# An antibody Fv against a Streptomyces WXG100 protein

Our target is a WXG100 family type VII secretion target from Streptomyces.

Target sequence: MADPELQELSKRATQLRSLADHIDGLADSPHKYATTTMKKWAGPHADHTRGELKKWQTKCHDVAEELRKEARECDKTVKEAKKP

Starting Fv, numbered sequentially along each chain: VH: EVQLQESGPSLVKPSQTLSLTCSVTGDSVSSGGWSWIRKFPGNKLEYMGYINHRGGTEYHPSLKSRISITRDTSKNQHYLQLSSVTTEDTATYYCANRRLKYWGEGTLVTVSA VL: DIVLTQSPATLSVTPGDSVSLSCRASQSIENALHWYQQKSHESPRLLIKYTNQLESGIPSRFSGSGSGTDFTLSINSVETEDFGMYFCQQGYQEFPTFGGGTKLEIK

Every structure and binding effect here is a prediction, presumably a reasonable guess, but never a measurement.

## CDR-H2, CDR-H1 and CDR-L3

Let's begin with heavy-chain Asn52Lys, replacing an asparagine that rests on target Glu65 and hydrogen-bonds to it. Predicted binding is about the same, so the starting Fv remains the parent sequence. Lysine still lies against Glu65 but approaches target Arg72, where repulsion may offset any attraction.

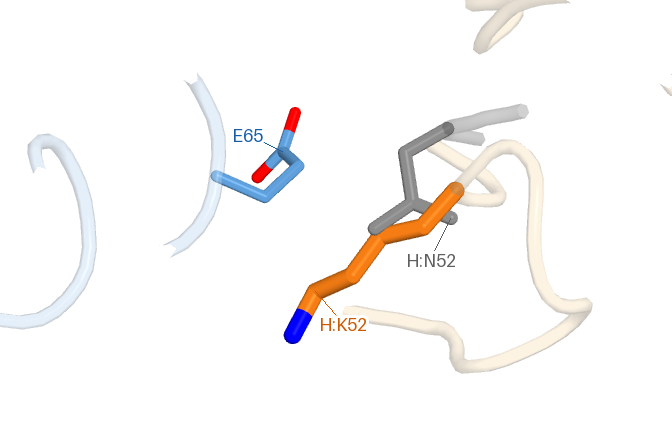
Heavy-chain Asn52Lys beside target Glu65, with the old side chain gray, the new one orange and the target blue. Each close-up shows one of several predicted models, with close polar atoms joined by dashes; only those that persist from model to model count as bonds in the text.

Our next candidate combines heavy-chain Ser30Asp and light-chain Gly91Ala. Neither original residue has a steady target contact. Predicted binding is stronger, and both substitutions join the parent sequence. The aspartate forms a salt bridge with target Lys54, while the alanine grazes target Thr14. The charge pair is a plausible reason, but we cannot separate the two contributions.

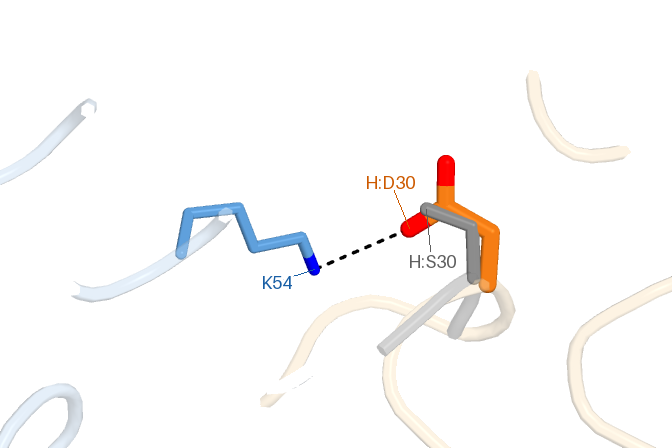
Heavy-chain Ser30Asp beside target Lys54.

Now consider heavy-chain Arg54Asn, where the arginine forms a salt bridge with target Asp62. This is predicted to be harmful, so we keep arginine. The shorter, neutral asparagine hardly reaches Asp62, and the lost charge pairing probably explains the cost.

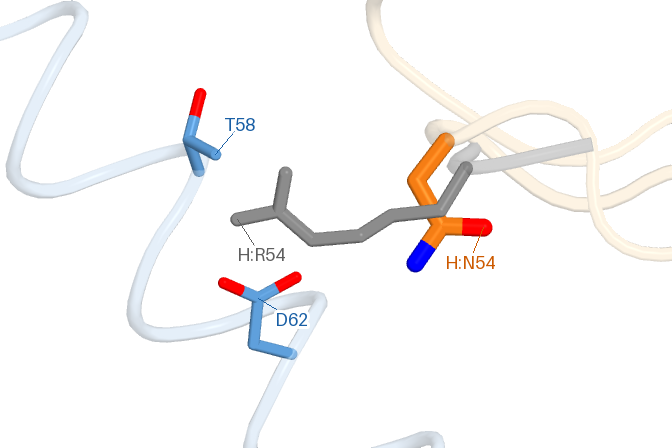
Heavy-chain Arg54Asn with target Thr58 and Asp62.

In CDR-L3, we try light-chain Tyr92Ala. The tyrosine hydrogen-bonds to target Ser10, leans on Thr14, and makes backbone hydrogen bonds with Thr14 and Arg17. The substitution is predicted to be helpful, and we carry it forward. Alanine retains the Thr14 packing and the Arg17 bond. Nearby, light-chain Glu30 now settles against target Thr14, and light-chain Tyr50 against target Asp21. Removing the bulky ring may let these neighbours fit more closely, outweighing the lost hydrogen bonds.

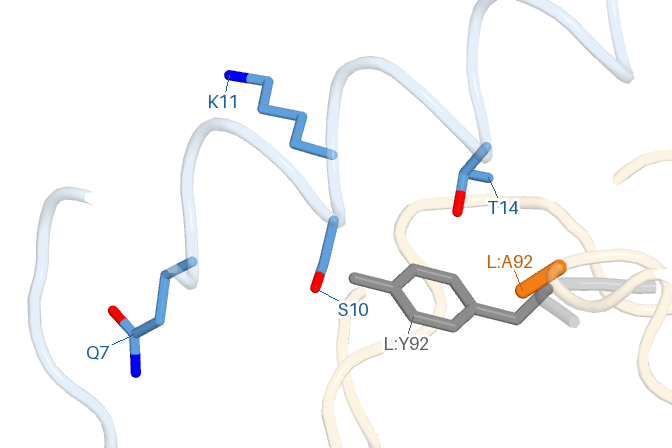
Light-chain Tyr92Ala with target Gln7, Ser10, Lys11 and Thr14.

What about heavy-chain Asp30Leu with heavy-chain Arg54Glu? By now the aspartate only brushes target Lys54, while the arginine still pairs with target Asp62. Predicted binding is weaker, and we take neither. Leucine finds no steady partner. Glutamate bridges to target Lys69 but sits near the target's acidic Asp62 and Glu66. That repulsion and the lost Asp62 pairing probably outweigh the gains, including a bridge from heavy-chain Asp27 to target Lys54, though leucine may share the blame.

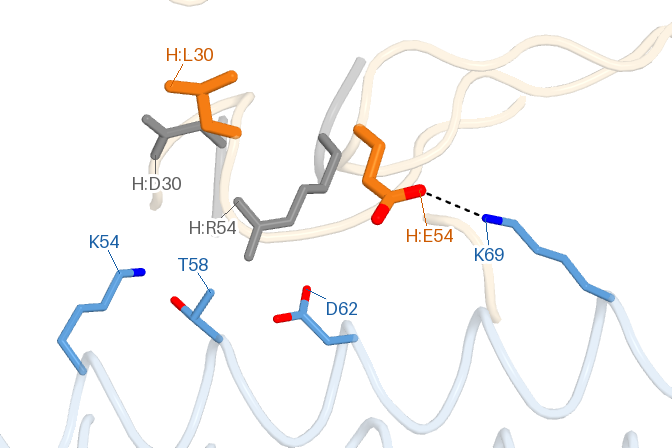
Heavy-chain Arg54Glu and Asp30Leu with target Lys54, Thr58, Asp62 and Lys69.

## CDR-H1 and CDR-L2

Heavy-chain Asp27Tyr changes a residue with no steady target contact in the parent sequence. It is predicted to be harmless, but offers no gain and is left behind. The tyrosine lies against target Asp28 and hydrogen-bonds to it, and heavy-chain Ser31 bonds to target Lys54. However, heavy-chain Arg99 loses its salt bridge to Asp28, so the changes may cancel.

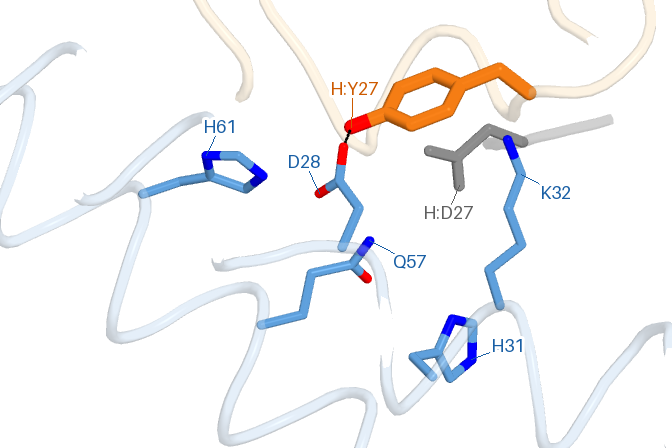
Heavy-chain Asp27Tyr with target Asp28, His31, Lys32, Gln57 and His61.

Next come heavy-chain Asp30Glu and light-chain Tyr50Ala. The aspartate skims target Lys54; the tyrosine covers target Ser18 and Asp21, hydrogen-bonding to the latter. Predicted binding hardly moves, and the parent sequence stands. Neither replacement holds a steady contact, suggesting that this ring contributes less than its contacts imply.

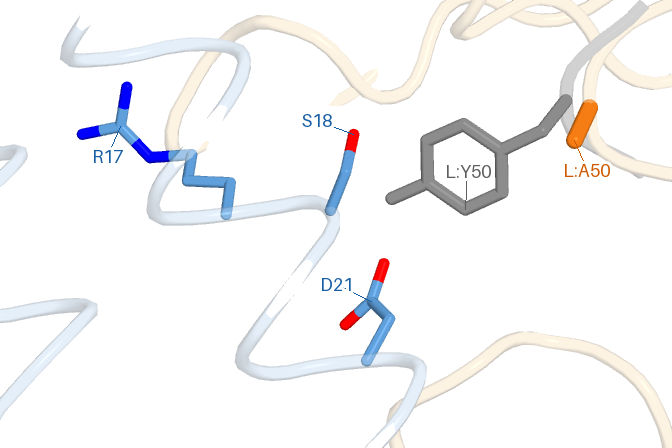
Light-chain Tyr50Ala with target Arg17, Ser18 and Asp21.

## CDR-H2 alongside other loops

This candidate pairs heavy-chain Ser28Thr with heavy-chain Asn52Ile. The serine has no steady partner, and the asparagine rests on target Glu65. Again predicted binding is level, so neither is adopted. Threonine hydrogen-bonds to target Lys54, and isoleucine preserves the Glu65 packing. A surface hydrogen bond competes with water, which may be why it adds little.

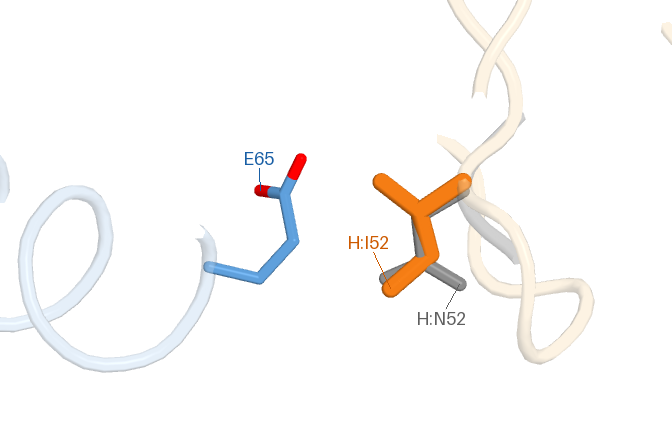
Heavy-chain Asn52Ile beside target Glu65.

Suppose we make both heavy-chain Tyr50His and light-chain Tyr50Leu. The heavy-chain tyrosine hydrogen-bonds to target Arg72, while the light-chain one engages target Ser18 and Asp21. The pair is predicted to be harmless, without displacing the parent sequence. Histidine loses the Arg72 bond and leucine only grazes Ser18, so both tyrosines appear dispensable.

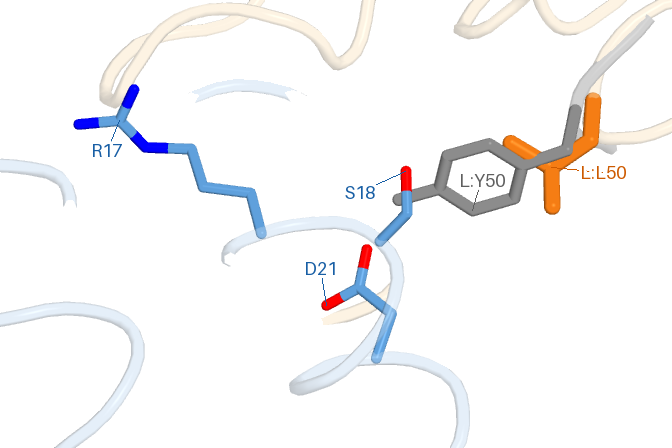
Light-chain Tyr50Leu with target Arg17, Ser18 and Asp21.

Now take heavy-chain Asn52Val and His53Ile. Both original residues touch target Glu65, and the histidine also lies against target His61 and Asp62, hydrogen-bonding to Asp62. We see little change in predicted binding and keep the parent sequence. Valine maintains the Glu65 contact, while isoleucine nestles against target Thr58, His61 and Asp62. This packing may compensate for the missing hydrogen bond.

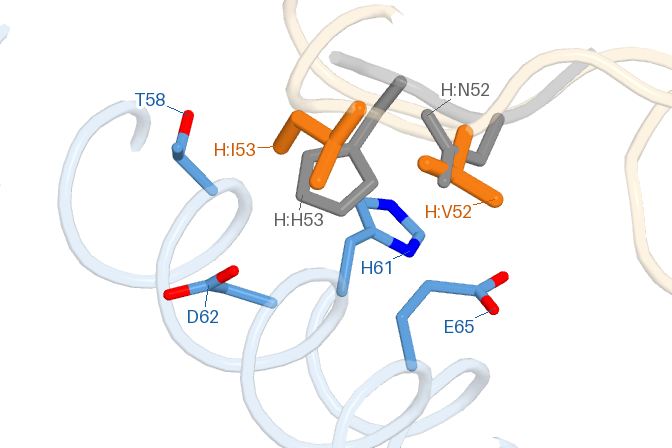
Heavy-chain His53Ile and Asn52Val with target Thr58, His61, Asp62 and Glu65.

## Around target Arg72

Here we combine heavy-chain Asp30Thr with light-chain Glu94Lys. The aspartate lightly touches target Lys54, and the glutamate forms a salt bridge with target Arg72. Predicted binding is weaker, so both are dropped. Threonine keeps the faint Lys54 contact. Lysine puts a positive charge against Arg72, which also loses its hydrogen bond with heavy-chain Tyr50 and its packing and salt bridge with heavy-chain Glu58. Charge reversal plausibly disrupts this whole network, although we never see that substitution alone.

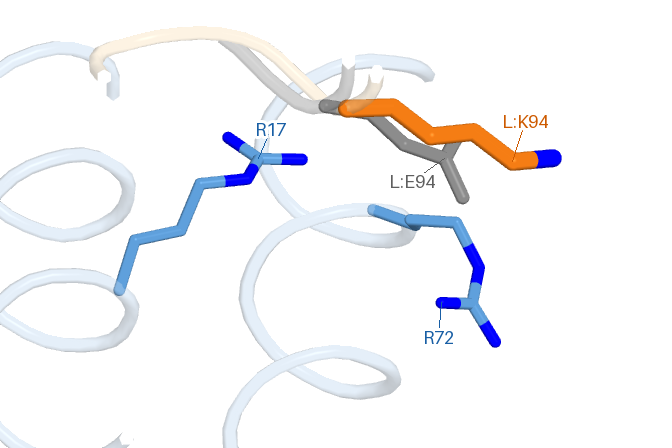
Light-chain Glu94Lys with target Arg17 and Arg72.

Another candidate carries heavy-chain Tyr50Gln and light-chain Ala91Val. The tyrosine hydrogen-bonds to target Arg72, and the alanine just reaches target Arg17. Predicted binding holds steady, and so does the parent sequence. Glutamine has no lasting contact, valine merely brushes Arg17, and light-chain Glu94 gains packing against Arg72. The salt bridges to Arg72 survive, and they probably matter more than the tyrosine's bond.

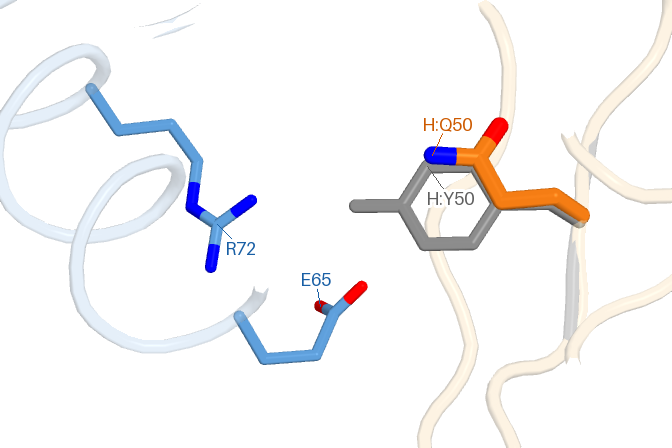
Heavy-chain Tyr50Gln with target Glu65 and Arg72.

## CDR-L2, CDR-H3 and CDR-H1

Light-chain Tyr50Met replaces the ring that sits on target Ser18 and Asp21 and bonds to Asp21. This is predicted to be neutral, and we leave it out. Methionine only skims Ser18. As with alanine and leucine, the contacts do not explain why so little is lost.

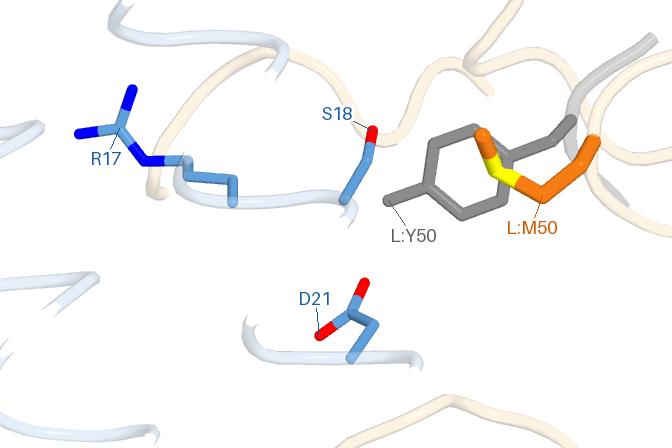
Light-chain Tyr50Met with target Arg17, Ser18 and Asp21.

In CDR-H3 we try heavy-chain Arg98Asn. The arginine bridges to target Glu65 while pressing against the similarly charged target Arg68. Predicted binding is essentially unchanged, so arginine stays. Asparagine makes no steady contact, and heavy-chain Arg99 gains packing against target Gly25. Removing an attraction and a repulsion together may leave the balance even.

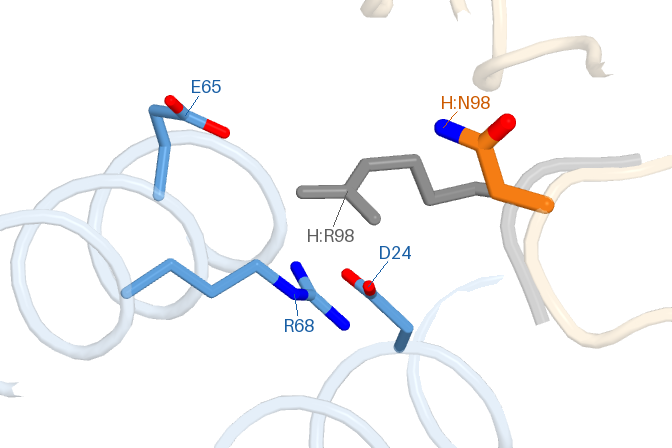
Heavy-chain Arg98Asn with target Asp24, Glu65 and Arg68.

Turn now to heavy-chain Ser31Asp and Gly32Ala. The serine makes a backbone hydrogen bond with target His61, which the glycine grazes. The pair is predicted to make little difference and is not carried forward. Aspartate keeps that bond, rests against target Lys54 and Gln57, and forms a salt bridge with Lys54; alanine still only grazes His61. The cost of stripping water from the charges may absorb the gain.

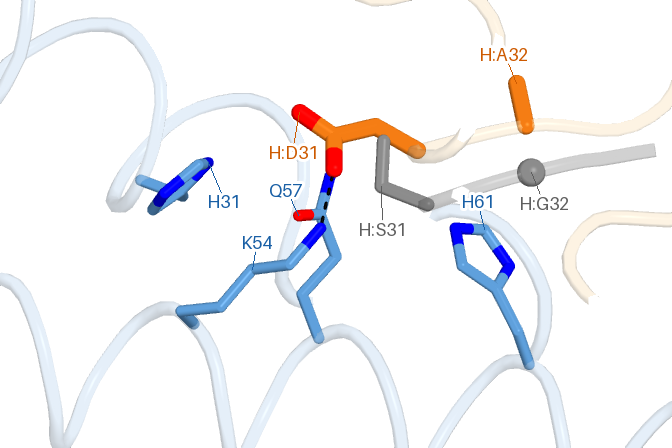
Heavy-chain Ser31Asp and Gly32Ala with target His31, Lys54, Gln57 and His61.

## The whole interface

Our best candidate carries heavy-chain Ser30Asp with light-chain Gly91Ala and Tyr92Ala. Its predicted binding is far stronger than that of the starting Fv, and its interface is modelled with confidence.

Final sequence: VH: EVQLQESGPSLVKPSQTLSLTCSVTGDSVDSGGWSWIRKFPGNKLEYMGYINHRGGTEYHPSLKSRISITRDTSKNQHYLQLSSVTTEDTATYYCANRRLKYWGEGTLVTVSA VL: DIVLTQSPATLSVTPGDSVSLSCRASQSIENALHWYQQKSHESPRLLIKYTNQLESGIPSRFSGSGSGTDFTLSINSVETEDFGMYFCQQAAQEFPTFGGGTKLEIK

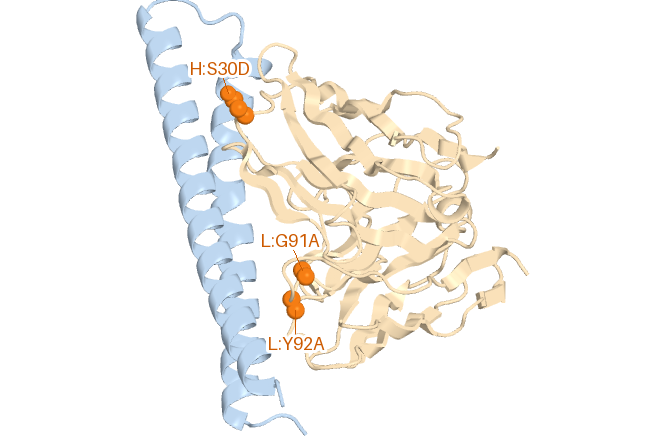
The final complex, with the target pale blue, the binder pale orange and side chains that differ from the start as orange spheres.

So what does this target want? Above all, the predictions favor matched charges: arginine at heavy-chain 54 for target Asp62, and glutamates at light-chain 94 and heavy-chain 58 for target Arg72. Heavy-chain Arg99 also pairs with target Asp24 and Asp28, although neither it nor heavy-chain Glu58 is varied here.

They also favor a small residue, alanine, at light-chain 92 beside target Thr14, and the combination of heavy-chain Asp30 with light-chain Ala91. Position 50 in either chain and heavy-chain 52, 53 and 98 tolerate the replacements we have seen, while further CDR-H1 contacts bring no clear predicted gain.

What the predictions tell us to avoid is a bulky ring at light-chain 92, loss of the positive charge facing target Asp62, and, probably, a positive charge at light-chain 94 facing target Arg72.